The surface covered by this nanobody lay across several strands and a neighbouring helix of the prophage integrase IntA from Pseudidiomarina. The strands were rich in arginine and lysine, while the helix mixed charged and hydrophobic side chains. The structures and outcomes described here were all computed, and none was checked by experiment.

Target: MPRNTKPLSAREVSEAKPKDKEYNLSDGQGLHLRVKPSGKRVWIFNYFEPFTKRRRNLTLGTFPDLSLALAREKRQQNRELLAQDIDPISHRDEQFETKRAAANNTFKAGRV

Starting nanobody: EVQLVESGGGLVQAGGSLRLSCVASGIIIRTDDMAWYRQPPGNERDWVATIDGDIPHYADSVKGRFTVSRDNAKNTLYLQMNSLEPEDTATYYCWDDNYMIWGQGTLVTVSS

Predicted structure:
Amino acid sequence: MPRNTKPLSAREVSEAKPKDKEYNLSDGQGLHLRVKPSGKRVWIFNYFEPFTKRRRNLTLGTFPDLSLALAREKRQQNRELLAQDIDPISHRDEQFETKRAAANNTFKAGRV
Amino acid sequence: EVQLVESGGGLVQAGGSLRLSCVASGIIIRTDDMAWYRQPPGNERDWVATIDGDIPHYADSVKGRFTVSRDNAKNTLYLQMNSLEPEDTATYYCWDDNYMIWGQGTLVTVSS
Repeated sequence: MPRNTKPLSAREVSEAKPKDKEYNLSDGQGLHLRVKPSGKRVWIFNYFEPFTKRRRNLTLGTFPDLSLALAREKRQQNRELLAQDIDPISHRDEQFETKRAAANNTFKAGRV
Repeated sequence: EVQLVESGGGLVQAGGSLRLSCVASGIIIRTDDMAWYRQPPGNERDWVATIDGDIPHYADSVKGRFTVSRDNAKNTLYLQMNSLEPEDTATYYCWDDNYMIWGQGTLVTVSS
């Protein structure tokens, strides 16, 4: 029996109001809009790490800088990583370190 | 291995200060939502402070006295605690919301 997952509308995202505690609005397939008490709205991708099956939260970006459409696009990209047994957080961290090392001419063994 | 290790707890007189450290290994905390919680003796774990990117948030009971910060070069989260009161006595825990993991805790005892 299929689950009845109701996707978010652009209106629901733009009109989400802060409450005393943070809360989440689900778009399905692991994508949530997290609404913080400050009023900050953050896109979160919740998933199971491929091998350990521990839950992880990947922060995708902040609304409105990251739109609903772009958040869904990032969800799809990370679901494709999961289909290849690649952990999205580990992938992001590895990519960050590679770019940082290339940009900053790291002091590690590669300099001597 | 992925872990968070708190340190800096101890015995301090009321009015004193302590700085707690949470050193992360096996993960990069640069963009993670991270928090400090505390568990007073015989009580539930209570939220203390959160750092969201570079923006801190505090429980009302610690505002103006505690400062949460992050040093990305050291992969370390800090909690600077000033004007300590006996009711601040607790085991303090570091939490990473992206990896959904806890540290082991560090005990802070504030004597009158």

Numbering runs sequentially along each chain, without an antibody scheme. Binder positions 27–33 were in CDR1, 52–56 in CDR2 and 97–101 in CDR3.

The first step put serine in place of Thr31 and glutamate in place of Met100, giving a much weaker predicted binder than the starting design. Thr31 had hydrogen-bonded to the target's Arg92, and Met100 had rested against its Arg55 and Arg56. Glutamate might seem a natural partner for arginines, but the variant had no reliable pose in which to examine that.

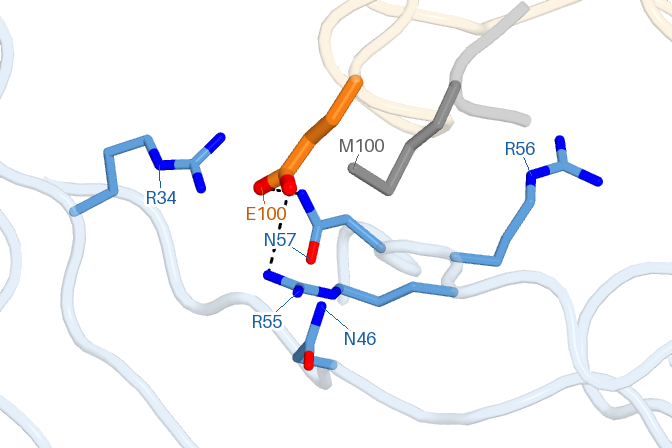
Glutamate in place of Met100 near target Arg55 and Arg56, with the old side chain gray, the new one orange and target residues blue. Throughout, dashed lines are the polar contacts of just the one model drawn; the text goes by what most predictions agree on, which may be fewer bonds.

With asparagine in place of Arg30, glutamate in place of Asp52 and aspartate in place of Tyr99, the prediction was a setback. Arg30 had touched target Phe96, and Asp52 had formed salt bridges with target Lys36 and Lys40. Tyr99 had lain against the target's Arg56 and Ile89 and hydrogen-bonded to its Asp93. No pose was dependable, but aspartate may have lacked the ring's bulk and been repelled by Asp93.

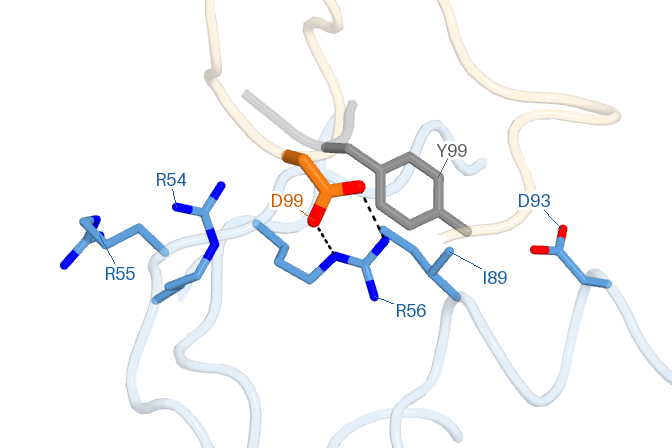
Aspartate in place of Tyr99, with target Arg56, Ile89 and Asp93.

Tyrosine in place of Arg30 and glutamate in place of Asp33 gave a plausibly more stable modelled interface, and this variant became the current lead. Tyr30 kept the contact with target Phe96, now as an aromatic partner. Glu33 kept the salt bridge to target Lys36, though it approached the like-charged target Glu22, and binder Asp52 lost its packing against Lys36. These contacts did not clearly explain the gain.

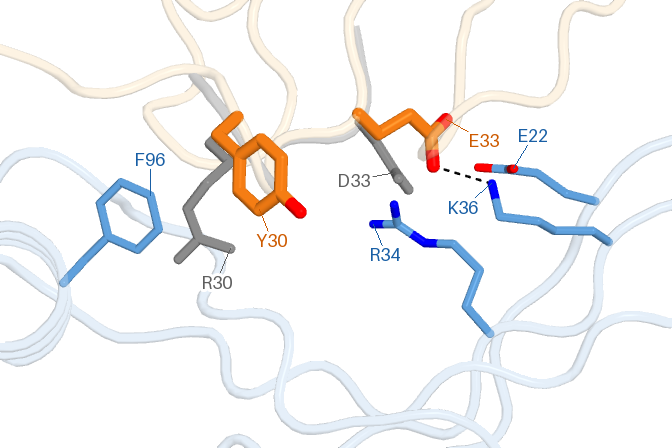
Tyrosine in place of Arg30 and glutamate in place of Asp33, with target Glu22, Lys36 and Phe96.

Next came threonine in place of Ile28, asparagine in place of Asp52 and glutamine in place of Met100. Predicted binding strength fell far below that of the current lead. Ile28 had sat against Asp93 and Glu97 on the target helix. The variant could not be placed reliably; it had given up both hydrophobic surface and the charge that paired with the target's lysines.

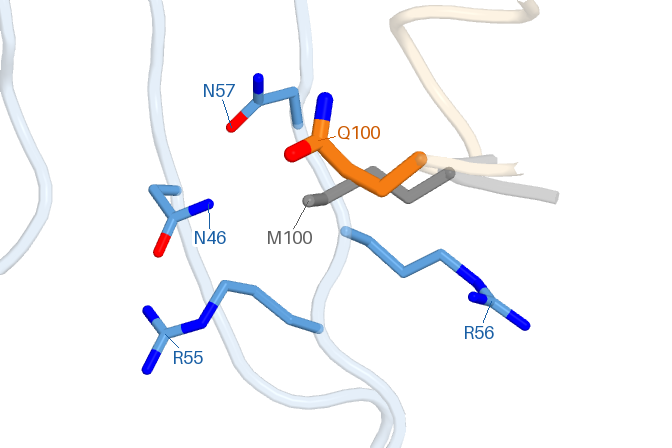
Glutamine in place of Met100, with target Arg55, Arg56 and Asn57.

A variant with glutamate in place of Asp32 and lysine in place of Tyr99 was computed to be much the weaker binder. Asp32 had made a salt bridge with target Arg92, which a longer acid might have disturbed, and lysine brought positive charge to where the ring had met target Arg56. The pose was too uncertain to test either idea.

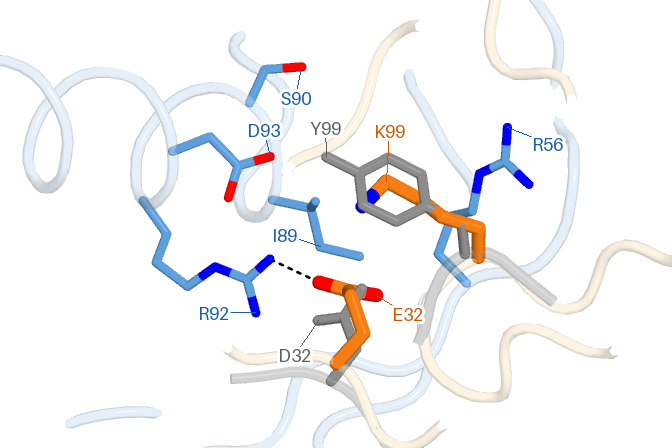
Glutamate in place of Asp32 and lysine in place of Tyr99, with target Arg56, Arg92 and Asp93.

Asparagine in place of Ile27, glutamine in place of both Thr31 and Asp32, and valine in place of Glu33 amounted to a large predicted setback, with no settled pose. Ile27 had no lasting target contact, so the likelier cost was removing the acids that paired with target Arg92 and Lys36.

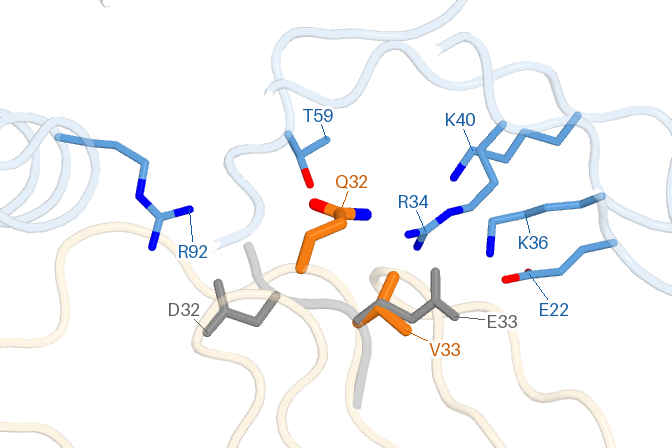
Glutamine in place of Asp32 and valine in place of Glu33, laid onto the earlier design's pose, with target Lys36 and Arg92.

After arginine in place of Tyr30, threonine in place of Asp97 and tryptophan in place of Tyr99, the modelled interface looked far less stable. Asp97 had made a salt bridge with target Arg34 and hydrogen bonds with target Asn57. Threonine could not supply that charge, and tryptophan lacked the hydroxyl suited to target Asp93, though the uncertain pose left the cause open.

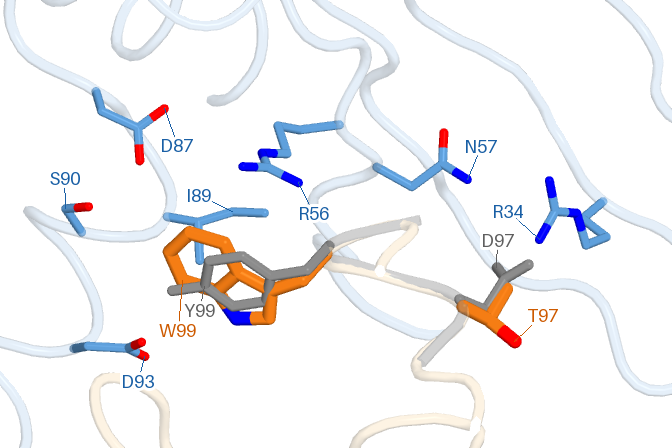
Threonine in place of Asp97 and tryptophan in place of Tyr99, with target Arg34, Asn57 and Asp93.

With proline in place of Ile27, leucine in place of Asp97 and aspartate in place of Asn98, predicted binding seemed much lower than for the current lead. Asn98 had paired backbone to backbone with target Asn57 and also hydrogen-bonded to that backbone and to target Thr59. Aspartate cannot donate a hydrogen bond as the amide can, a possible reason why no convincing pose emerged.

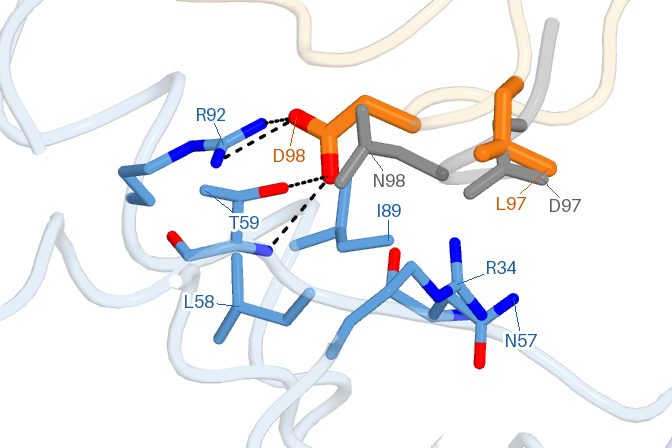
Leucine in place of Asp97 and aspartate in place of Asn98, with target Arg34, Asn57 and Thr59.

Arginine in place of Tyr99 and glutamine in place of Met100 made a far weaker predicted binder, again without a trustworthy pose. The original pair had covered target Arg55, Arg56, Asn57 and Ile89. Arginines offer broad faces for packing, which probably suited a ring and a nonpolar chain better than these polar replacements.

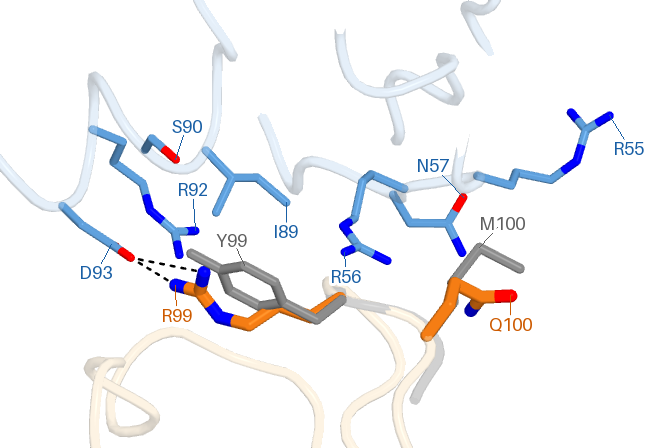
Arginine in place of Tyr99 and glutamine in place of Met100, with target Arg55, Arg56 and Ile89.

Leucine in place of Ile28, tyrosine in place of Asp97 and isoleucine in place of Met100 brought a large predicted improvement, and all were carried forward. Leu28 and Ile100 touched the same target residues as their predecessors. Tyr97 traded the salt bridge for packing against target Arg34 and Asn57, while keeping the hydrogen bonds to Asn57. In this design, binder Glu33 paired with Arg34 as well as Lys36. The arginine may thus have gained a ring while still having a countercharge, although no swap could be credited alone.

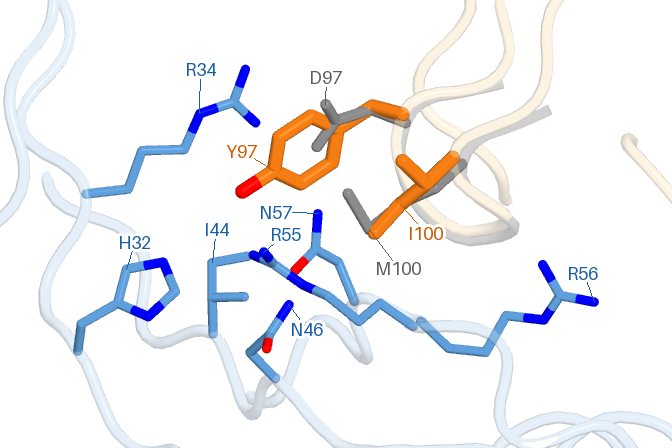
Tyrosine in place of Asp97 and isoleucine in place of Met100, with target Arg34, Arg55, Arg56 and Asn57.

Aspartate in place of Glu33 and glutamine in place of Ile100 left the predicted interface much less stable, and its geometry uncertain. The shorter acid may not have spanned target Arg34 and Lys36, and glutamine again made the side chain beside target Arg55 and Arg56 polar.

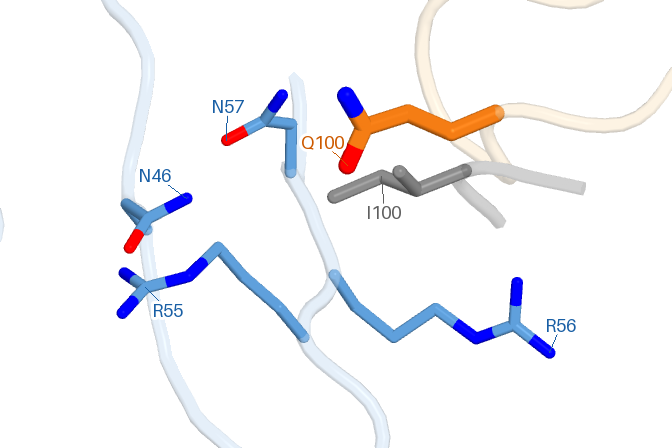
Glutamine in place of Ile100, with target Arg55, Arg56 and Asn57.

For methionine in place of Leu28 and tyrosine in place of Asn98, computed binding strength seemed far below the current lead's. There was no secure pose, but a bulky ring might have crowded the close backbone pairing with target Asn57, and methionine might have fitted the target helix less well.

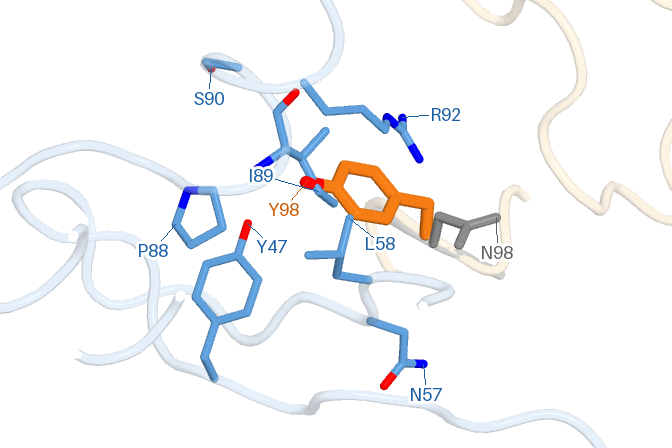
Tyrosine in place of Asn98, laid onto the earlier design's pose, with target Asn57, Ile89 and Arg92.

The variant with tyrosine in place of Leu28, serine in place of Asn98 and glutamate in place of Tyr99 was predicted to bind much more weakly, and it too lacked a clear pose. Serine was perhaps too short for the amide's hydrogen bonds to target Asn57 and Thr59, while glutamate put an acid where the ring had met target Asp93.

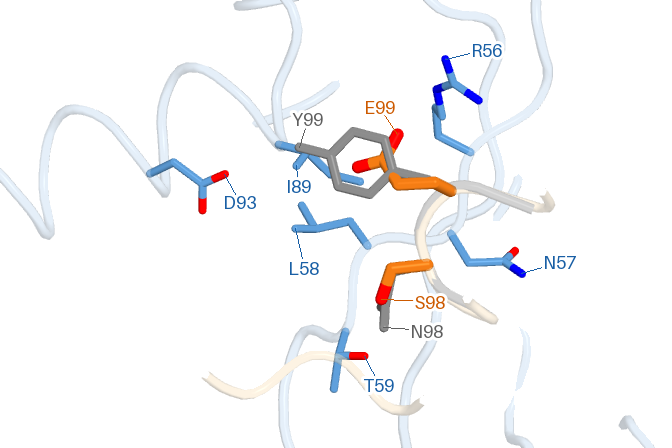
Serine in place of Asn98 and glutamate in place of Tyr99, laid onto the earlier design's pose, with target Asn57, Thr59 and Asp93.

Isoleucine in place of Tyr30, alanine in place of Thr31 and threonine in place of both Ile55 and Pro56 yielded a predicted improvement and became the current lead. Ile30 stayed against target Phe96 but lost the hydrogen bond that Tyr30 had by then formed with target Glu97. Ala31 packed against target Arg92, which Thr31 had only grazed in the preceding lead. The CDR2 positions made no persistent target contact before or after. A snugger fit to the helix was one possible explanation.

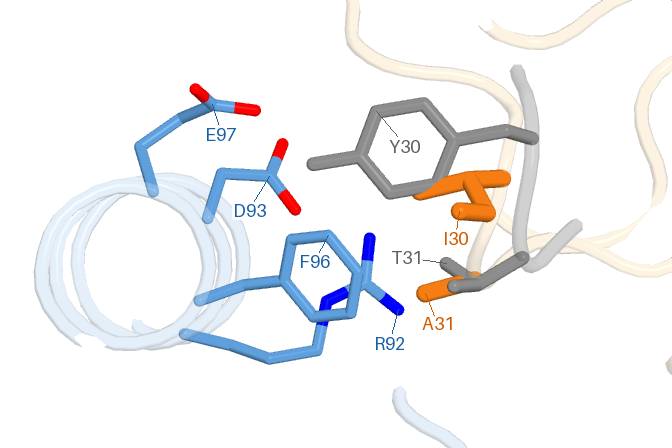
Isoleucine in place of Tyr30 and alanine in place of Thr31, with target Arg92, Phe96 and Glu97.

With isoleucine in place of Leu28 and aspartate in place of both Glu33 and Tyr97, the modelled interface was far less stable. Leu28 had covered target Asp93, Phe96 and Glu97, whereas isoleucine only brushed Asp93. Asp33 hydrogen-bonded to target Thr59 instead of pairing with Arg34 and Lys36, and binder Tyr99 lost its bond to Asp93. Asp97 regained the Arg34 salt bridge and Ala31 gained a backbone bond to Arg92, but these apparently did not compensate.

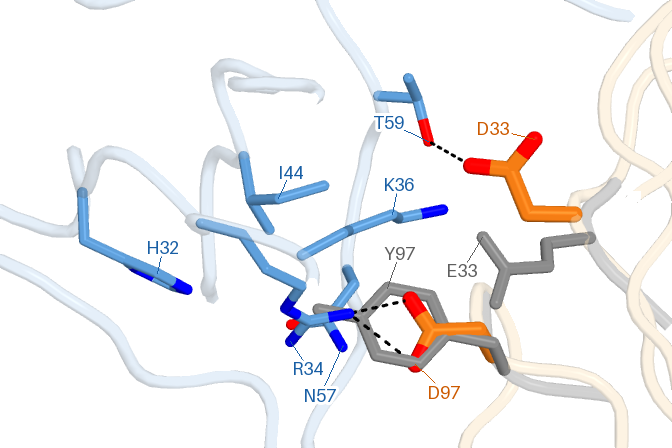
Aspartate in place of Glu33 and of Tyr97, with target Arg34, Lys36, Asn57 and Thr59.

Arginine in place of Leu28, phenylalanine in place of Tyr97 and proline in place of Ile101 sharply lowered predicted binding strength. Ile101 had only skimmed target Arg56, but proline could have distorted CDR3, and arginine may have been a poor match for target Phe96. With no reliable pose, the importance of Tyr97's hydroxyl remained unknown.

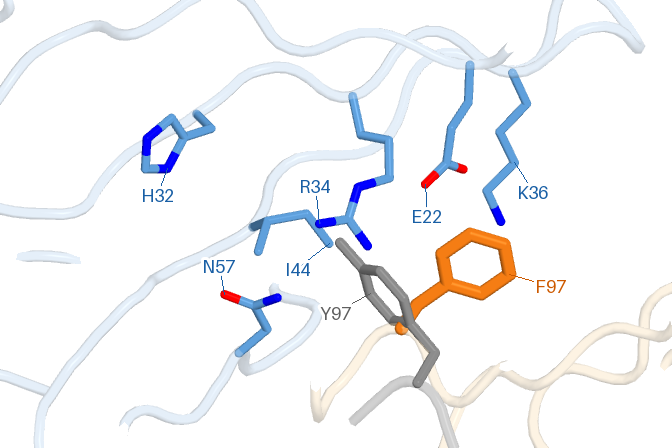
Phenylalanine in place of Tyr97, with target Arg34, Ile44 and Asn57.

Tryptophan in place of Tyr97 and aspartate in place of Asn98 produced a much weaker predicted binder. Trp97 kept the contacts with target Arg34 and Asn57 and also reached Ile44. Asp98 retained the backbone pairing and the bond to target Thr59, but lost the additional hydrogen bond to Asn57's backbone, and binder Tyr99 no longer packed against target Arg56. The larger ring's extra reach seemingly did not offset those losses.

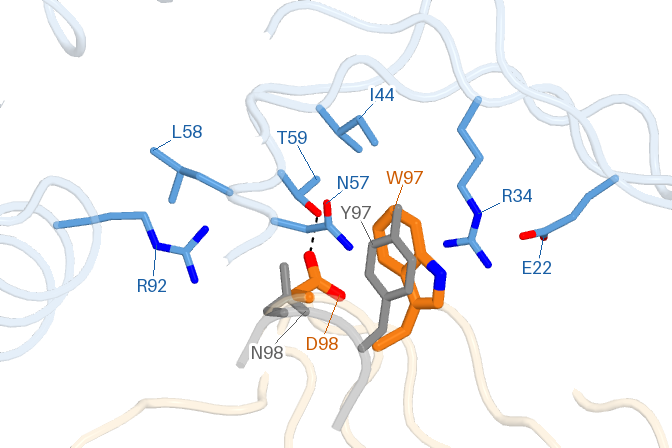
Tryptophan in place of Tyr97 and aspartate in place of Asn98, with target Arg34, Ile44, Asn57 and Thr59.

The best design overall carried Leu28, Ile30, Ala31, Glu33, Thr55, Thr56, Tyr97 and Ile100. It was predicted to bind far better than the start, with a confidently modelled interface.

Final nanobody: EVQLVESGGGLVQAGGSLRLSCVASGILIIADEMAWYRQPPGNERDWVATIDGDTTHYADSVKGRFTVSRDNAKNTLYLQMNSLEPEDTATYYCWDYNYIIWGQGTLVTVSS

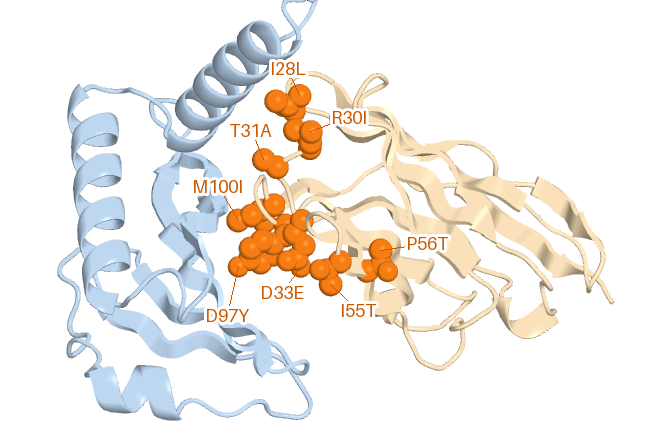
The whole final complex, with the target pale blue, the binder pale orange and side chains that differ from the start as orange spheres.

Because swaps always came in groups, the preferences at single positions remain inferences. Against the target helix, the predictions favored compact nonpolar side chains: Leu28 and Ile30 around target Phe96, and Ala31 against target Arg92. They favored acids facing the basic residues, with binder Asp32 for Arg92, Glu33 for Arg34 and Lys36, and Asp52 for Lys36 and Lys40. In CDR3, they favored Tyr97 over target Arg34, Asn98 hydrogen-bonded to target Asn57 and Thr59, Tyr99 between target Arg56, Ile89 and Asp93, and a hydrophobic residue at 100 against target Arg55 and Arg56.

The predictions argued against neutralizing those acids, shortening Glu33, making position 100 polar, or replacing Asn98 or Tyr99. Even on this positively charged surface, they favored packing and hydrogen bonds in CDR3 over additional negative charge.